A nanobody against a WYL domain-containing protein from Geomicrobium

A glutamate on a helix of the target, a WYL domain-containing protein from Geomicrobium, marks the site considered here. It lies beside a cysteine and a valine, with a strand and an acidic loop close by.

The target sequence is: MQTILENSCVKRQKLCMIYKSESGNFTKRVVLIQTYDDRLINAWCFKSQAYRRFLRKNILAIEPVNTYG

The starting nanobody is: EVQLLESGGGLVQPGGSLRLSCAASGRTSSIKMMGWFRQAPGKGREFVATISLEGGSTYYGDSVKGRFTISRDNSKNTAYLQMNSLRAEDTAVYYCAAADYYSARYYATSPYTYWGQGTQVTVSS

Co-folded model of the target and the binder:
């Protein structure tokens, strides 16, 4: 996770994230990481066209966008 | 609640070397990035180098790339800047800086919450 977050943050690699929403449903999001620490990620969300805060504990899966499929 | 103290500055001839140290004290476990900025007379603060403390990744300003090396010793909460092949244009006050989060803007001053008082580096023949 650290290398993936750092590469998005520094190299501007888009990430695909599976995130547990406030309602408890899992959603798929494409993001660019702007800042992060041990608890929070602040990222540009392409669907929302806005910066959003994501709790790290609510991330089910995260990978670079260019993964085939 | 983090204090940074720089040391190792001084006078050196062109082509010489210096090693700067930055000792962090206080609540240092929250620090995610440590780096160096410099300010020459009449200029703003220029990014020199930063290190990602968890991953150990290093980033450099274009003017120092290949000549300067940033490193760290997490057991002592100390960052080092090895400066080789020094030039007159490297003359500046060098500031240690630290941030509580990783940032895409690692080259800007705004992410860095904690700053040292600075140490003078003078490169003169």
């Amino acid at each position: 996770m650290q290398t993936i977050l750092e590469n998005s943050c520094v190299k501007r690699q888009k990430l695909c994230m599976i995130y547990k929403s406030e309602s408890g449903n899992f959603t798929k999001r494409v993001v660019l990481i702007q800042t992060y620490d041990d608890r929070l990620i602040n990222a540009w969300c392409f669907k929302s066209q806005a910066y959003r805060r994501f709790l790290r504990k609510n991330i089910l899966a995260i990978e670079p966008v260019n993964t085939y499929g | 609640e983090v204090q940074l103290l720089e040391s190792g500055g001084g006078l050196v001839q062109p082509g010489g070397s210096l090693r700067l140290s930055c000792a962090a004290s206080g609540r240092t476990s929250s620090i995610k990035m440590m780096g160096w900025f410099r300010q020459a007379p009449g200029k703003g603060r220029e990014f020199v180098a930063t290190i990602s403390l968890e991953g150990g990744s290093t980033y450099y300003g274009d003017s120092v790339k290949g000549r300067f090396t940033i490193s760290r010793d997490n057991s002592k909460n100390t960052a080092y800047l090895q400066m080789n092949s020094l030039r007159a244009e490297d003359t500046a006050v060098y500031y240690c800086a630290a941030a509580d989060y990783y940032s895409a803007r690692y080259y800007a001053t705004s992410p860095y919450t904690y700053w040292g008082q600075g140490t003078q580096v003078t490169v003169s023949s």

Each effect described rests on a computed assessment of a predicted interface, so neither structures nor outcomes are measured. Numbering is sequential along each chain and follows no antibody scheme.

At the start, that glutamate, Glu6, accepts hydrogen bonds from Ser57 and Tyr59 in the binder's CDR2, while binder Glu54 rests against target Gln2. In CDR3, Tyr102 and Ala104 form backbone hydrogen bonds with target Tyr36 and Gln34, and in CDR1, Lys32 pairs with target Asp38. Each variant is made from, and compared with, the best design so far, called the incumbent.

Combining Ser52 to Phe, Tyr59 to Asn and Ala104 to Leu gives a variant predicted to bind far worse. In the incumbent, Ser52 grazes target Gln2 and Glu6, Tyr59 bonds to Glu6 and covers Val10, and Ala104 fits against Cys9 and Gln34. The variant has no reliable pose. Leucine may crowd the strand, or asparagine may fall short of the helix, but the substitutions cannot be separated.

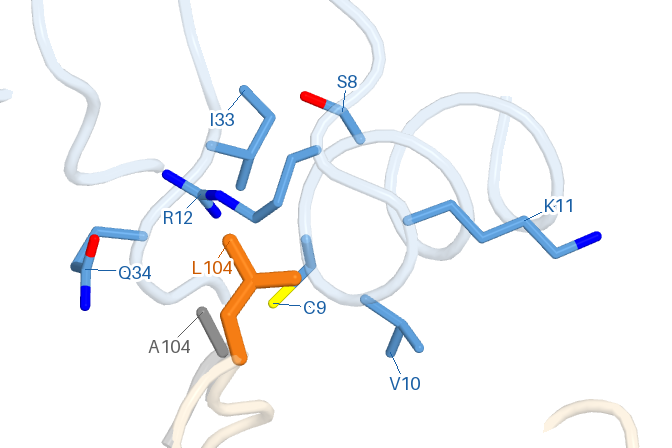
Ala104 to Leu, laid onto the earlier design's pose, with the old side chain gray, the new one orange, and target residues, including Cys9, Val10, Ile33 and Gln34, blue. These views use one predicted model apiece and draw its polar contacts as dashes; the text goes by what most predictions agree on, which may be fewer bonds.

Gly55 to Leu, in CDR2, is predicted to bind better and becomes the incumbent. Glycine makes no lasting contact, whereas leucine lies against target Gln2 and Glu6, probably covering the aliphatic parts of these polar side chains. Binder Tyr102 also gains a hydrogen bond to Gln2, and binder Glu54 no longer sits near the like charge of target Asp38.

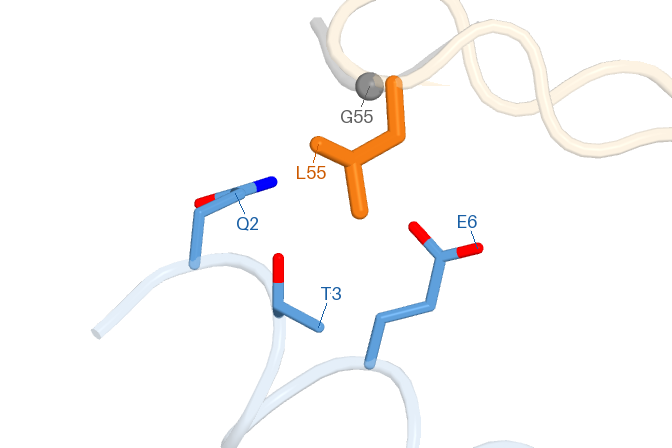
Gly55 to Leu, with target Gln2, Thr3 and Glu6.

With Glu54 to Thr, the nanobody is predicted to bind far worse. The glutamate rests against target Gln2, and its replacement leaves the complex without a dependable pose. A short, branched threonine may not reach as far, although that contact alone hardly explains so large a loss.

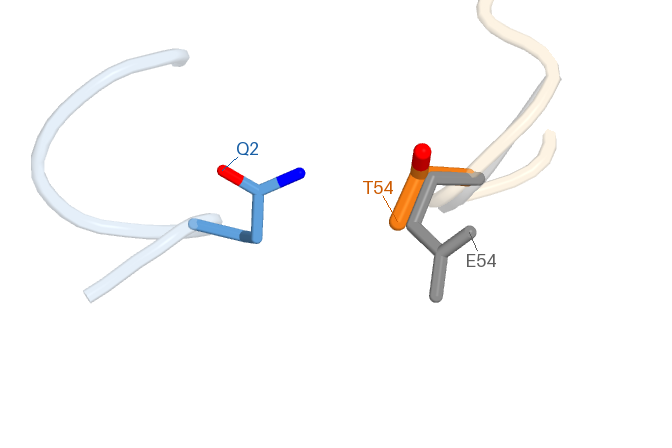
Glu54 to Thr, beside target Gln2.

Ser52 to Lys is predicted to bind worse. In the incumbent, the serine now hydrogen bonds to target Glu6. Lysine might seem a natural partner for that carboxylate, yet no convincing pose emerges, perhaps because its charged tip is poorly accommodated so near target Cys9 and Val10.

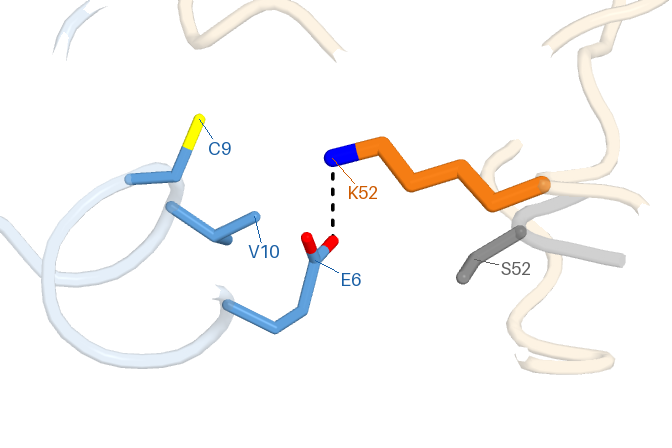
Ser52 to Lys, with target Glu6, Cys9 and Val10.

The variant carrying Lys32 to His is predicted to bind far worse. Lysine forms a salt bridge with target Asp38, and the variant cannot be placed with confidence. Histidine is shorter and mostly uncharged at neutral pH, so loss of the ion pair is the likely cause.

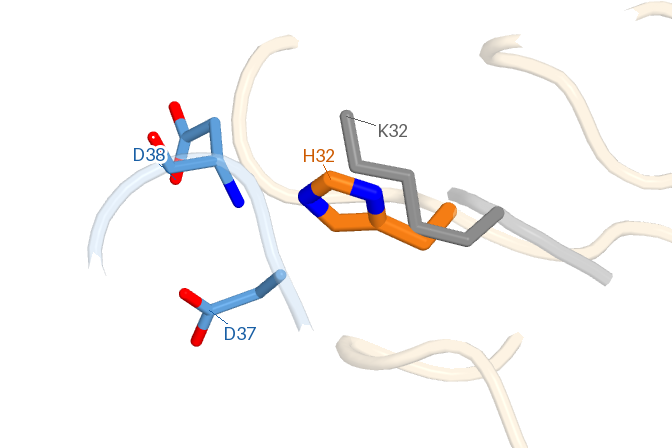
Lys32 to His, near target Asp37 and Asp38.

Together, Ser52 to Asn, Asp100 to Thr and Arg105 to Asn yield a design predicted to bind far better, and all three are carried forward. Asn52 keeps the hydrogen bond to target Glu6, though binder Ser57 loses its own. In CDR3, positions 100 and 105 only brush target Asp37 and Gln34, respectively, both before and after. Removing a negative charge near the acidic loop may help, but the contacts do not explain the gain, and no single substitution can be credited.

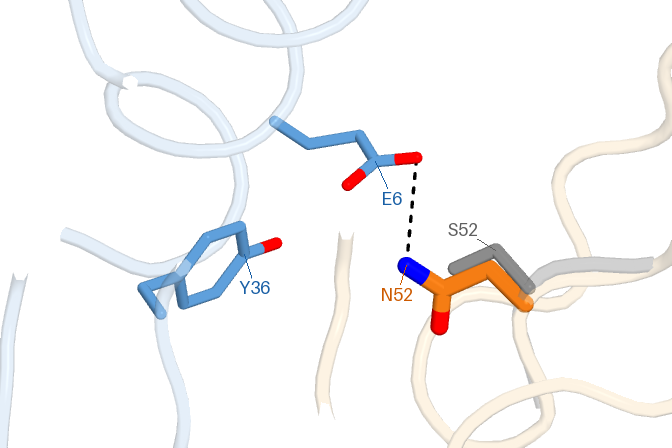
Ser52 to Asn, with target Glu6 and Tyr36.

Leu55 to Ile is predicted to bind worse, so leucine stays. Both isomers lie against target Gln2 and Glu6, leaving no obvious explanation in the contacts. Branching next to the backbone may suit this part of CDR2 less well.

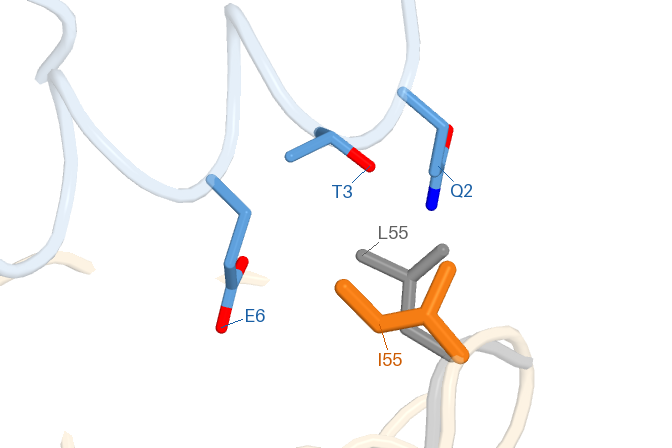
Leu55 to Ile, alongside target Gln2, Thr3 and Glu6.

A variant joining Glu54 to Thr, Tyr59 to Trp and Ala104 to Ile is predicted to bind far worse. In the incumbent, Glu54 touches and hydrogen bonds to target Gln2, despite again lying near Asp38. Tyr59 bonds to target Glu6, and Ala104 sits close against Cys9 and Gln34. No trustworthy pose is found. Thr54 has already proved damaging alone, so the result says little about either larger side chain.

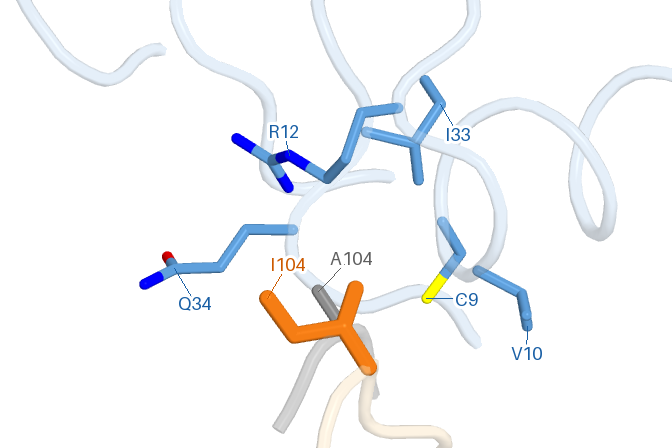
Ala104 to Ile, among target Cys9, Val10, Arg12, Ile33 and Gln34.

When Asn52 to Lys, Glu54 to Leu and Ala104 to Ser are combined, the nanobody is predicted to bind far worse. The original residues engage target Glu6, Gln2, and Cys9 with Gln34, respectively, while the variant's pose is too uncertain to interpret. Lys52 was unfavorable earlier, and leucine cannot hydrogen bond through its side chain as Glu54 can, but each substitution's share is unknown.

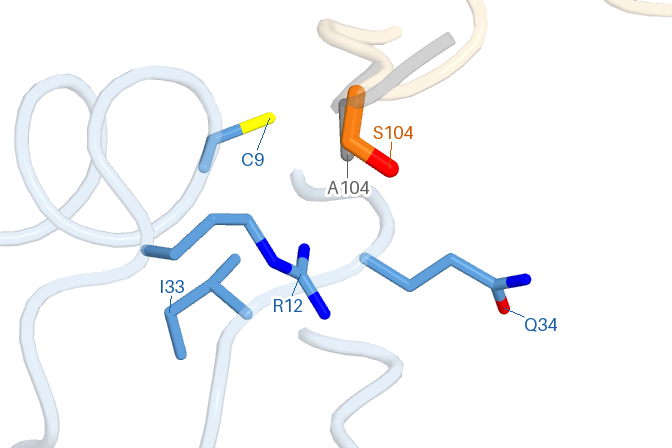
Ala104 to Ser, with target Cys9, Arg12, Ile33 and Gln34.

Asn52 to Trp is predicted to bind better, giving a new incumbent. The hydrogen bond to target Glu6 gives way to an indole ring spread across Glu6, Cys9, Val10 and Tyr36. Binder Ser57 regains its bond to Glu6, while Leu55 loses contact with that residue. Covering this largely nonpolar patch between helix and strand plausibly outweighs the lost bond, which suggests that size alone was not lysine's problem.

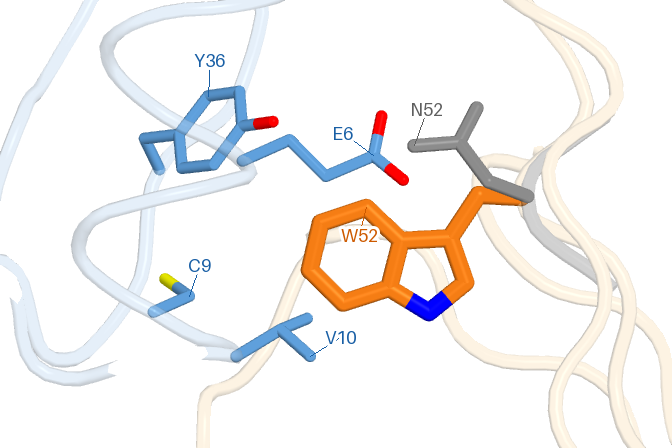
Asn52 to Trp, with target Glu6, Cys9, Val10 and Tyr36.

Tyr101 to Phe leaves predicted binding about the same, and tyrosine is retained. Either ring at this CDR3 position leans on target Thr35, so the hydroxyl appears to contribute little.

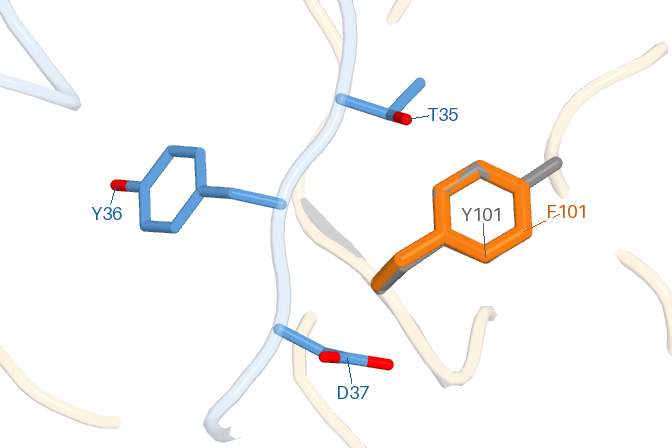
Tyr101 to Phe, beside target Thr35, Tyr36 and Asp37.

With Tyr59 to Thr, the design is predicted to bind worse. Threonine still meets target Val10 but loses the hydrogen bond to Glu6. Both residues carry a hydroxyl, yet apparently only tyrosine holds it far enough from the backbone to reach the carboxylate.

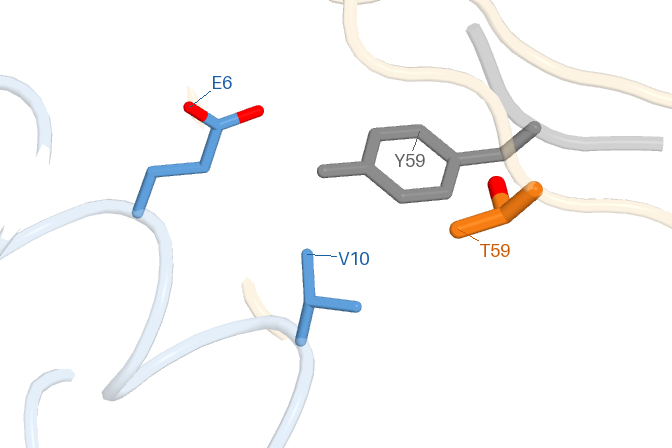
Tyr59 to Thr, with target Glu6 and Val10.

The combination of Trp52 to Ser, Thr100 to Asp and Asn105 to Tyr is predicted to bind far worse. Serine trades the broad indole contact for a hydrogen bond to target Glu6, and Asp100 returns a negative charge to the fringe of target Asp37. Tyr105 lies against target Gln34 and bonds to it, while binder Leu55 and Tyr102 recover contacts with Glu6 and Gln2. These additions do not compensate. Losing tryptophan probably matters, though the other substitutions may also contribute.

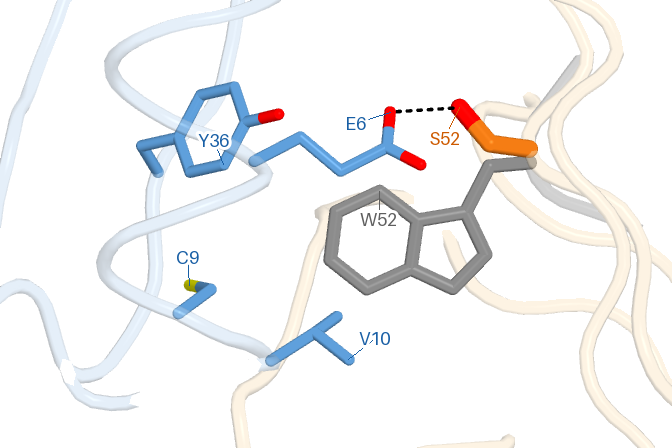
Trp52 to Ser, among target Glu6, Cys9, Val10 and Tyr36.

Ser103 to Leu produces a variant predicted to bind far worse. Serine only skims target Cys9, Gln34 and Thr35, but it lies between the two CDR3 residues that pair with the target's backbone. The variant has no reliable pose, and one possibility is that leucine's bulk prevents that close pairing.

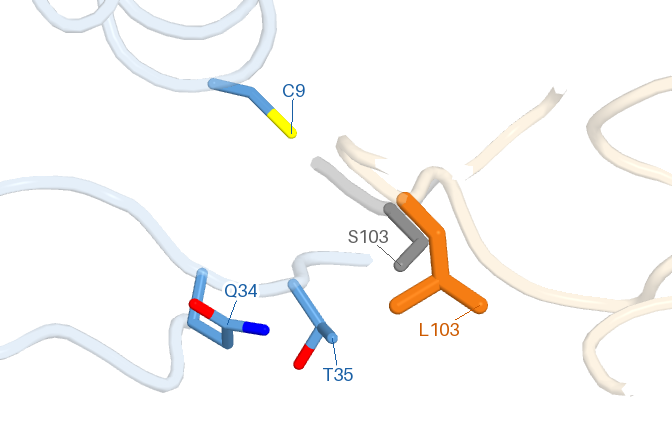
Ser103 to Leu, with target Cys9, Gln34 and Thr35.

After Leu55 to Gln, predicted binding is essentially unchanged, and the incumbent stands. Leucine now rests on target Gln2 and Thr3, whereas glutamine meets only Gln2, and binder Glu54 loses its contact there. The position seems to tolerate polarity, and glutamine shares leucine's lack of a branch next to the backbone.

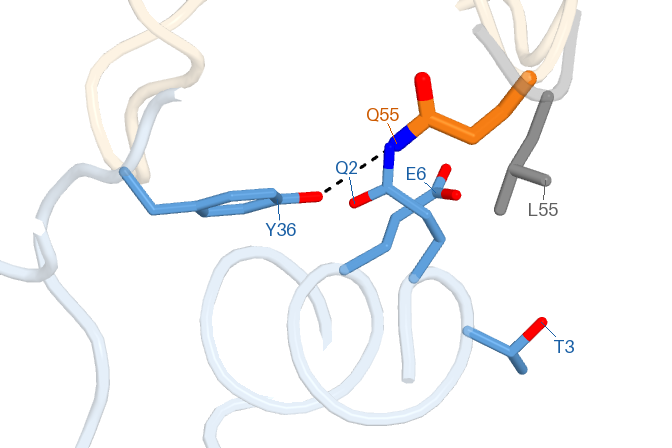
Leu55 to Gln, near target Gln2, Thr3, Glu6 and Tyr36.

Tyr102 to Lys is predicted to bind worse and is not kept. Lysine preserves both the backbone hydrogen bond and the side-chain contact with target Tyr36, but a flexible chain may cover that ring less well than another aromatic does. Binder Glu54 also loses touch with target Gln2 and comes near Asp38, which may add repulsion.

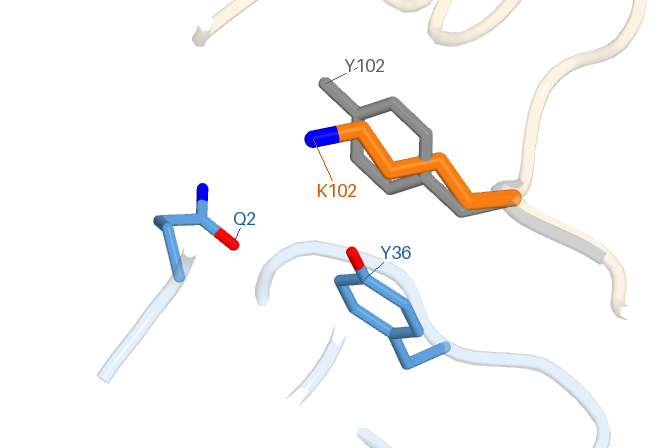
Tyr102 to Lys, with target Gln2 and Tyr36.

The best design overall carries Ser52 to Trp, Gly55 to Leu, Asp100 to Thr and Arg105 to Asn. Its interface is modelled with confidence, and it is predicted to bind far better than the starting nanobody.

Its sequence is: EVQLLESGGGLVQPGGSLRLSCAASGRTSSIKMMGWFRQAPGKGREFVATIWLELGSTYYGDSVKGRFTISRDNSKNTAYLQMNSLRAEDTAVYYCAAATYYSANYYATSPYTYWGQGTQVTVSS

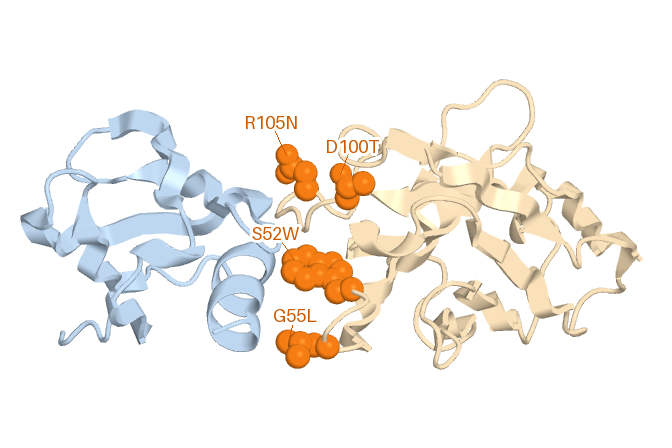
The whole final complex, with the target pale blue, the binder pale orange and the side chains that differ from the start as orange spheres.

On the target's helix, the predictions favor a binder that combines nonpolar cover with neutral hydrogen bond donors. Tryptophan at 52 spans target Glu6, Cys9 and Val10 and reaches Tyr36, while Ser57 and the longer Tyr59 bond to Glu6. Leucine or glutamine at 55 meets target Gln2, as does Glu54, which is best retained. Binder Tyr106 also covers Val10, although it is never varied.

Along the target's strand, they favor backbone pairing through binder positions 102 and 104, with tyrosine at 102 against Tyr36 and either tyrosine or phenylalanine at 101 against Thr35. Small residues remain at 103 and 104, though Ala104 is changed only in combinations. At the acidic loop, they favor Lys32 opposite target Asp38, while the neutral Thr100 and Asn105 are supported only as part of a group. The substitutions to avoid, on these predictions, are histidine at 32, lysine at 52 or 102, threonine at 54 or 59, isoleucine at 55 and leucine at 103.